# Side-chain changes in a minibinder against a bacterial virulence factor domain

The site on this bacterial virulence factor domain-containing protein posed a problem of mixed chemistry. Aromatic and aliphatic side chains, which favor burial, lay among arginines, glutamines and an aspartate, which need water or a polar partner. A binder had to cover the first kind without stranding the second.

Target sequence: MAPQLYLPLRRRPRGKLRADPGPTHVASAVVTEYQILYWRHIPAQVRVFDGRRPQSRQLPPRFQLDIDRVAMDEGLAGTDDYLSQWQWTERQHRVGEPAVLLEKLVTELVEEYDRSTGS

The starting design was a helical minibinder of 71 residues: SKYNVSDDDAMALSELHYELFKGYNSLKLLYWKLMSSNSLSKEEKKEVKKIYEEKAKEALTAMKIIEEMLQ

Predicted structure:
């Protein structure tokens, strides 16, 4: 006989055992999926997903200008290798409302980039 | 909000946004190839630059409008 793994323990009333109102009333945190578009190691866009609904943001123009400079310096300009370097990350997850997380991710990427380039 | 976009339309707009981005970078690739040409004259390269700058601006502007629609 298969185990009773499907038996729902949560059907038993627990209100009487837990008179403390604290943790039992904590709202569920929103977990938001997101992706970052990179050219090699340089980010260019962020998108977040509110369920199926996406929101997209281009990073400040200096990111694309730096991508172009690197492509020229490394002889990739005018080649299919330039185009092939564009990659979306796998879907990643973070706690936060989608619009708030989008702004936070953009800020973090800009600050990290500026720190790494001495800006 | 200035826009009232359904979830299905937002998905399509996000796809359009990325297609415009890919198109912009493909235009840039072709621009680099043409500006490196040994067979184009200076005047012909001036016209290629003018075309590229106009089309690049149109794509980037369209992408910003879509970003606003998705907010």
């Amino acid at each position: 006989m298969a185990p009773q793994l499907y038996l729902p323990l949560r059907r038993r009333p627990r209100g009487k055992l837990r008179a403390d109102p604290g943790p039992t009333h904590v709202a569920s945190a929103v977990v938001t999926e997101y992706q970052i578009l990179y050219w090699r190691h340089i980010p260019a866009q962020v998108r977040v997903f509110d369920g199926r609904r996406p929101q997209s943001r281009q990073l400040p123009p200096r990111f694309q200008l730096d991508i172009d400079r690197v492509a020229m310096d490394e002889g990739l300009a005018g080649t299919d290798d330039y185009l092939s370097q564009w990659q979306w990350t796998e879907r990643q997850h973070r706690v936060g409302e989608p619009a708030v997380l989008l702004e936070k991710l953009v800020t973090e990427l800009v600050e990290e980039y500026d720190r790494s380039t001495g800006s | 909000s200035k826009y009232n976009v359904s979830d299905d339309d937002a998905m399509a707009l996000s796809e359009l946004h990325y297609e415009l981005f890919k198109g912009y970078n493909s235009l840039k690739l072709l621009y680099w190839k043409l500006m490196s040409s040994n067979s184009l004259s200076k005047e012909e390269k001036k016209e290629v630059k003018k075309i590229y700058e106009e089309k690049a601006k149109e794509a980037l502007t369209a992408m910003k409008i879509i970003e606003e629609m998705l907010q």

All structures and binding effects described here were computed, and none was measured. Each mutant carried one change and was compared with the template, the best design up to that point.

## 1. N25L

In the binder's first helix, N25 donated or accepted a hydrogen bond with target Y82 and lay against both Y82 and W86. Replacing it with leucine improved predicted binding.

L25 gave up the hydrogen bond but kept both aromatic contacts and reached target L83, while binder L29 gained contact with Y82. Covering this hydrophobic patch with a nonpolar side chain was probably worth more than the polar bond. N25L was carried forward in the template.

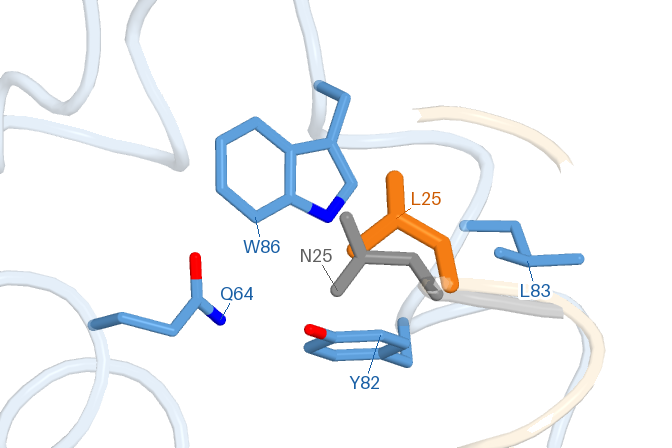
N25L beside target Q64, Y82, L83 and W86, with the old side chain gray, the new one orange and target residues blue. In every panel, a dashed line is a polar contact in that particular model; the discussion ignores those that don't recur across predictions.

## 2. A10V

Binder A10, early in the first helix, rested against target R53. With valine in its place, predicted affinity fell.

V10 still met R53, but binder D8 lost its salt bridge to target R52, and binder M11 lost contact with the same arginine. The branched side chain, bulkier and less suited to a helix, may have disturbed the fit of its neighbors. Alanine was retained.

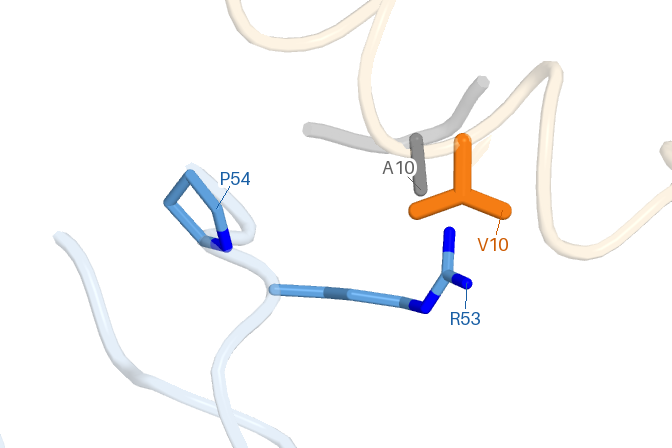
A10V with target R53 and P54.

## 3. M11R

The adjacent binder residue, M11, lay along R52 in a target loop. Arginine here left predicted binding essentially unchanged.

R11 formed a hydrogen bond to the backbone of target R52 and touched P54. The salt bridge to R52 passed from binder D8 to D7, so gains and losses may have cancelled. The template kept methionine.

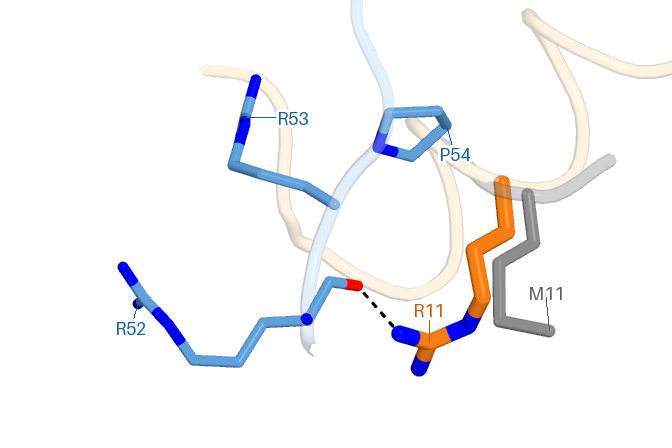
M11R with target R52, R53 and P54.

## 4. Q71E

The binder's C-terminal Q71 only grazed target R53, Q55 and R57. Changing it to glutamate brought no clear predicted gain or loss.

E71 brushed Q55 alone and formed no salt bridge with the arginines, perhaps because the chain end was too exposed to hold one. Binder L29 and W32 lost contact with target Y82 and M72, respectively, without evident cost. The change was not kept.

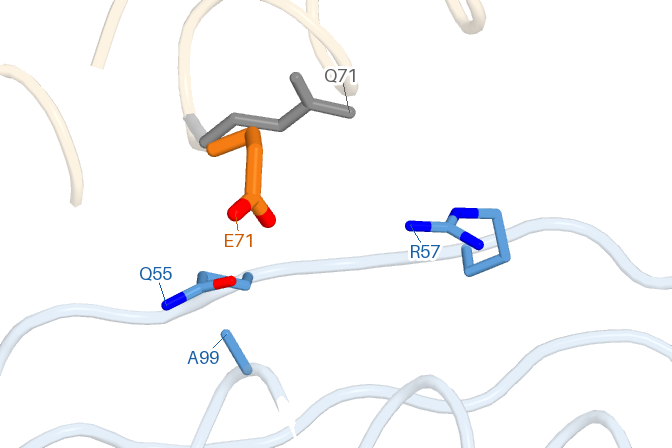
Q71E with target Q55, R57 and A99.

## 5. L60M

L60, in the binder's second helix, made marginal contact with target Q58. Predicted affinity held steady when it became methionine.

M60 was equally distant from close packing with Q58, suggesting that one nonpolar side chain served as well as the other at this edge. Leucine remained.

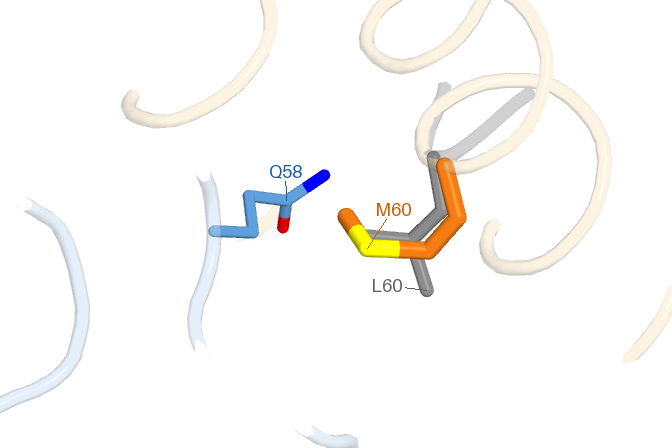
L60M with target Q58.

## 6. E67D

Further along that helix, binder E67 lay against target S56, R57 and Q58 and formed hydrogen bonds to both the backbone and side chain of Q58. Shortening it to aspartate was predicted to diminish binding.

D67 made a hydrogen bond to S56 but lost the other interactions. Because the charge was the same, the likely cause was reach: with one methylene fewer, the carboxylate fell short of Q58. The template kept glutamate.

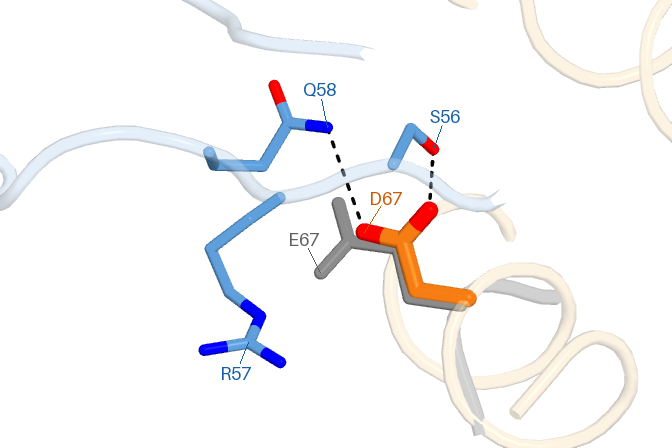
E67D with target S56, R57 and Q58.

## 7. L29N

Binder L29, in the first helix, covered target G78, T79, Y82 and L83. The asparagine mutant matched the template in predicted binding.

N29 stayed against G78, Y82 and L83 and formed hydrogen bonds to the backbone of G78 and T79. Elsewhere, binder Y24 parted from target Q64, and binder L25 from Y82. The new bonds plausibly offset the lost packing, since exposed backbone can satisfy an amide. The change was not adopted.

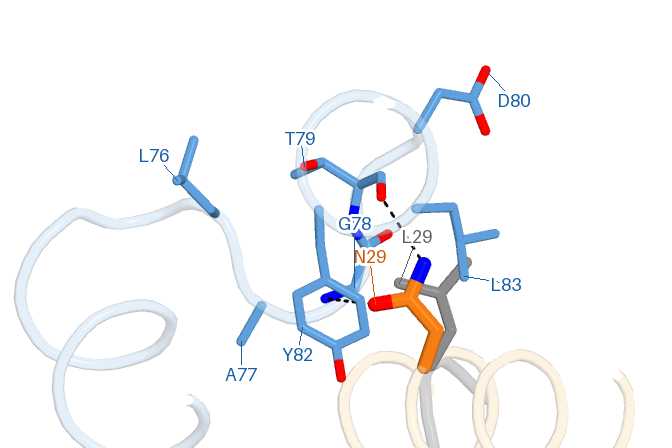
L29N with target G78, T79, Y82, L83 and their neighbors.

## 8. L25M

Binder L25 sat on target Y82, L83 and W86. Substituting methionine had no appreciable effect on predicted affinity.

The binder shifted, and M25 kept both aromatic partners while exchanging L83 for Q64. Binder M11 moved from target R52 to P54, binder E15 paired with target R47, and binder K22 met W86. Binder Y24 and K28 lost their packing against target Q64 and D68, respectively. As with leucine, nonpolar cover of the aromatic rings appeared to be what mattered. L25 stayed.

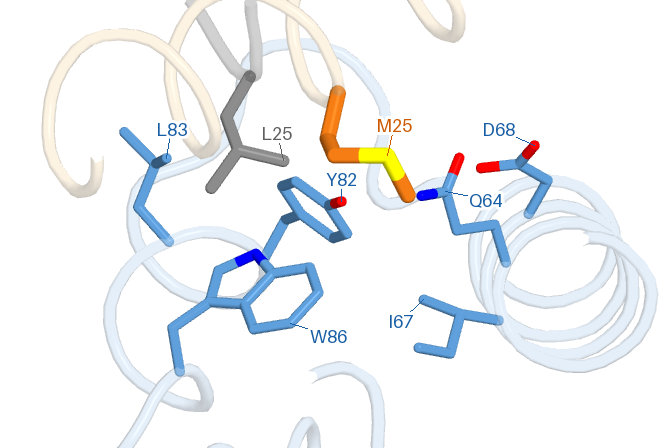
L25M with target Q64, Y82, L83, W86 and their neighbors.

## 9. S6P

S6, in the loop before the binder's first helix, had only fleeting contact with target R53 in the template. Proline left predicted binding where it was.

P6 was similarly peripheral. Its ring restricts the backbone, but that constraint apparently neither helped nor hindered, and serine was retained.

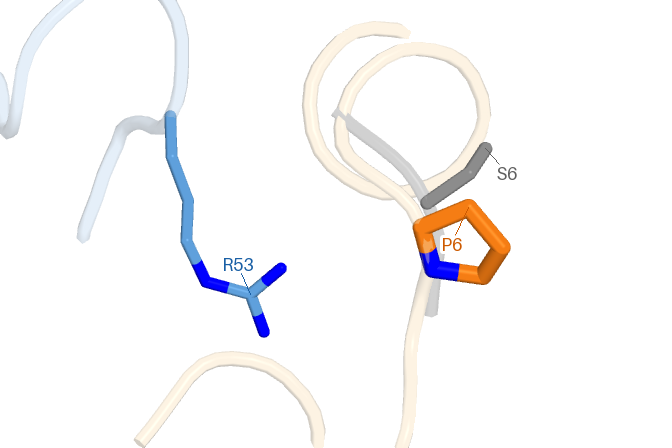
S6P with target R53.

## 10. S6G

The same binder serine, at the fringe of target R53, was changed to glycine. Predicted affinity neither rose nor fell appreciably.

G6 remained at the fringe, and binder L29 lost contact with target Y82. The serine hydroxyl evidently contributed little, and extra flexibility seemed to be tolerated. The template was unaltered.

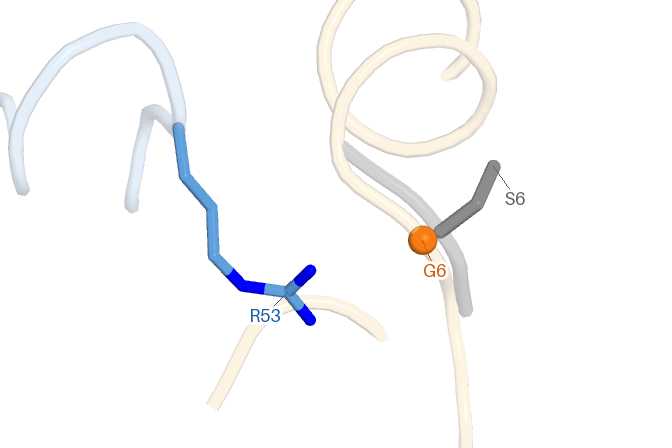
S6G with target R53.

## 11. M11V

Binder M11, which leaned on target R52, was replaced with the shorter, branched valine. Predicted binding was unchanged.

V11 preserved the R52 contact, suggesting that the full length of methionine was unnecessary. Unlike valine at binder position 10, it displaced no neighboring contacts. It was not carried forward.

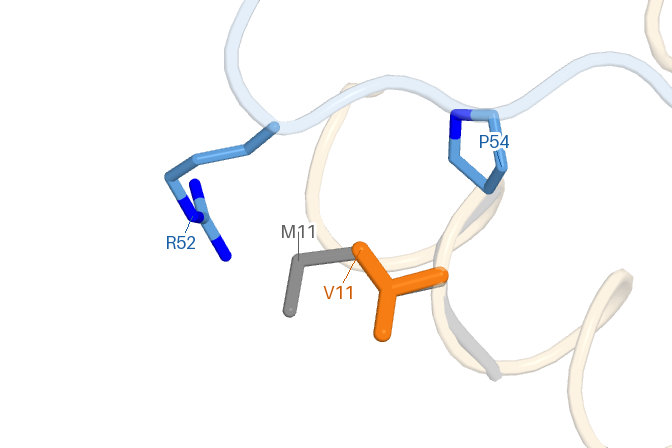
M11V with target R52 and P54.

## 12. L29I

Binder L29, in contact with target G78, T79, Y82 and L83, was changed to its isomer isoleucine. The mutant was level with the template in predicted affinity.

I29 lost T79 but kept the other partners. Taken with the asparagine result, this suggested that the position tolerated some variation in both shape and polarity. Leucine was kept.

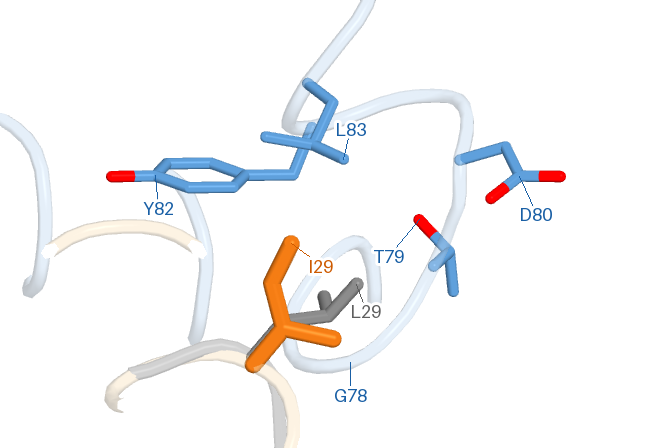
L29I with target G78, T79, D80, Y82 and L83.

## 13. H17I

H17, midway along the binder's first helix, lightly touched target Q45, S56 and Q58. Isoleucine at this position caused a large predicted loss of binding.

I17 still skimmed Q45 and S56, and the small difference in contacts did not explain so large an effect. A branched hydrocarbon may have been poorly suited to these polar surroundings. Histidine was retained.

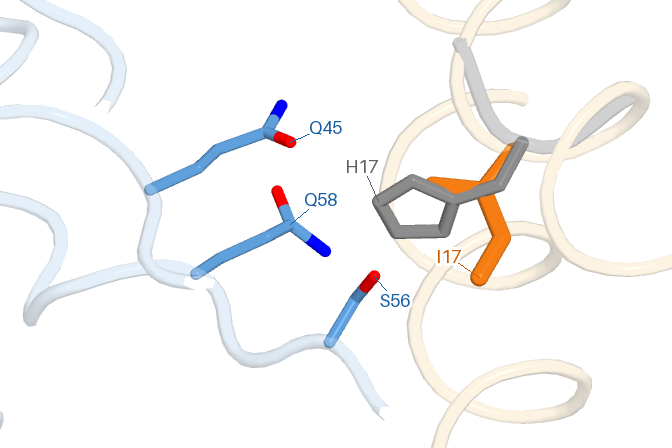
H17I with target Q45, S56 and Q58.

## 14. F21S

One helical turn on, binder F21 was seated against L37 and W86 on the target's strands. When it was changed to serine, predicted affinity decreased sharply.

The mutant could not be placed on the target with confidence, so no new contacts could be assigned. A small polar side chain would leave the leucine and tryptophan uncovered, and the phenyl ring had probably anchored the helix there. F21 stayed in the template.

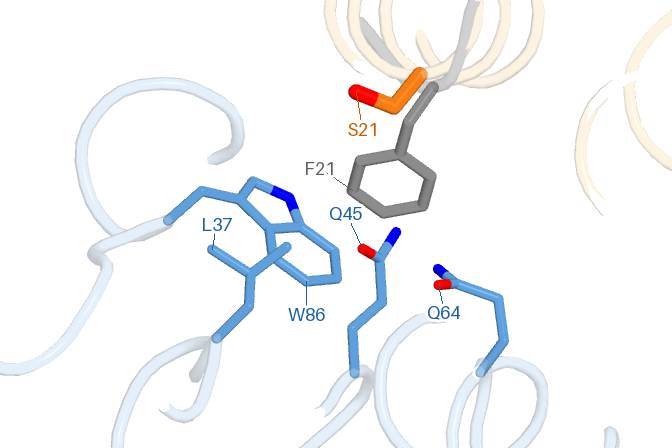
F21S laid onto the template's pose, with target L37, Q45, Q64 and W86.

## 15. S6A

Binder S6, only just within reach of target R53, was changed to alanine. No clear difference in predicted binding followed.

A6 made the same slight contact, and binder K28 gained one with target Y82. Together with proline and glycine, alanine indicated that this side chain mattered little. Serine remained.

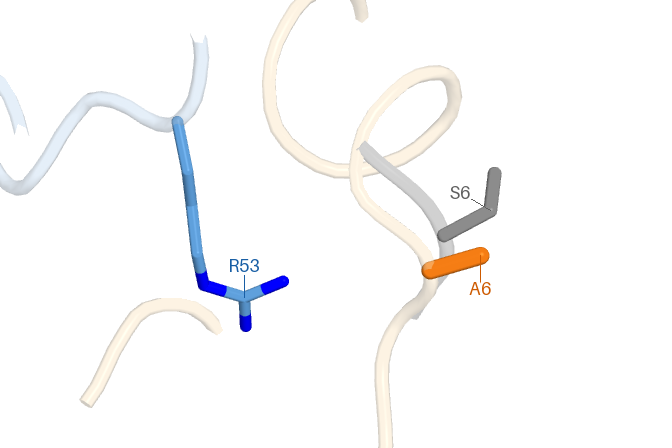
S6A with target R53.

## 16. K28R

K28, in the binder's first helix, lay against D68 on a target helix and formed a salt bridge with it. Arginine was predicted to boost binding.

R28 kept the salt bridge, though not the close packing, and the binder shifted. Binder M11 left target R52 for F49 and P54, and binder E15 formed a salt bridge with target R47. Binder S14 and Y24 lost contact with target P54 and Q64, respectively.

The longer side chain and its broad guanidinium group may have held D68 while allowing a better fit elsewhere. The shift alone was an incomplete explanation, since L25M had produced some of the same contacts without a predicted gain. K28R joined N25L in the template.

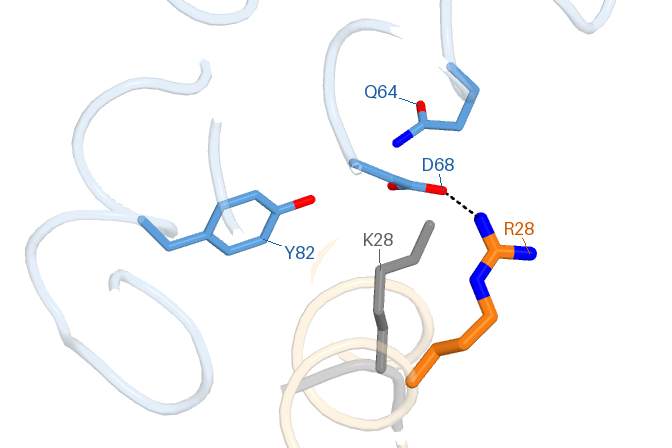
K28R with target Q64, D68 and Y82.

## 17. M11Y

In the new template, binder M11 rested on target F49 and P54. Tyrosine produced about the same predicted affinity.

Y11 touched the same residues, so its ring apparently offered nothing beyond the cover that methionine supplied. The change was not kept.

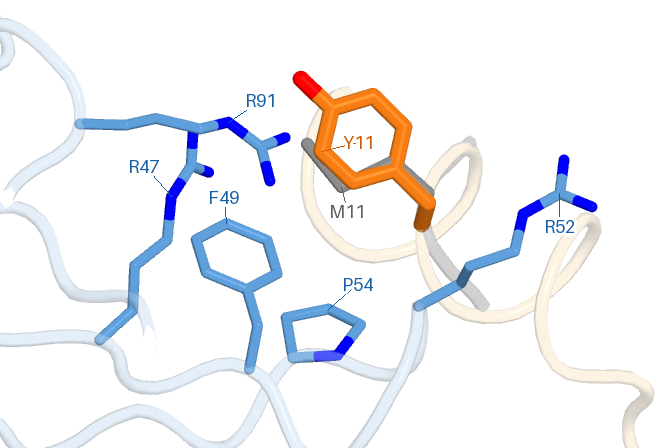
M11Y with target R47, F49, R52, P54 and R91.

## The final design

The best design carried N25L and K28R. Its predicted binding was greatly improved over the starting design, and its interface was modelled with confidence.

Final sequence: SKYNVSDDDAMALSELHYELFKGYLSLRLLYWKLMSSNSLSKEEKKEVKKIYEEKAKEALTAMKIIEEMLQ

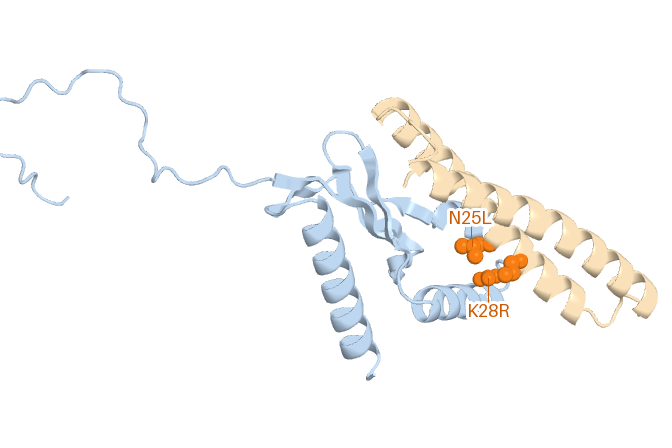
The final complex, with the target pale blue, the binder pale orange and the side chains that differ from the start as orange spheres.

## What the predictions favored

The predictions favored a helix with a nonpolar center and complementary charges on either side. Binder Y18 and F21 covered target L37, W86 and W88, while leucine or methionine suited position 25 against target Y82 and W86. In the final pose, binder L29 and W32 extended this cover toward target M72.

Among the charges, arginine was preferred to lysine at binder position 28, opposite target D68. Binder D7, D8 and E15 paired with target R53, R52 and R47, respectively, although these acids were never varied. Binder positions 6, 11, 29, 60 and 71 tolerated the changes tried.

The predictions argued most strongly against replacing binder F21 with a small polar residue or H17 with isoleucine, despite the histidine's sparse contacts. They also favored keeping alanine over valine at position 10 and, at least in the earlier pose, glutamate over aspartate at position 67, where reach to target Q58 appeared to matter.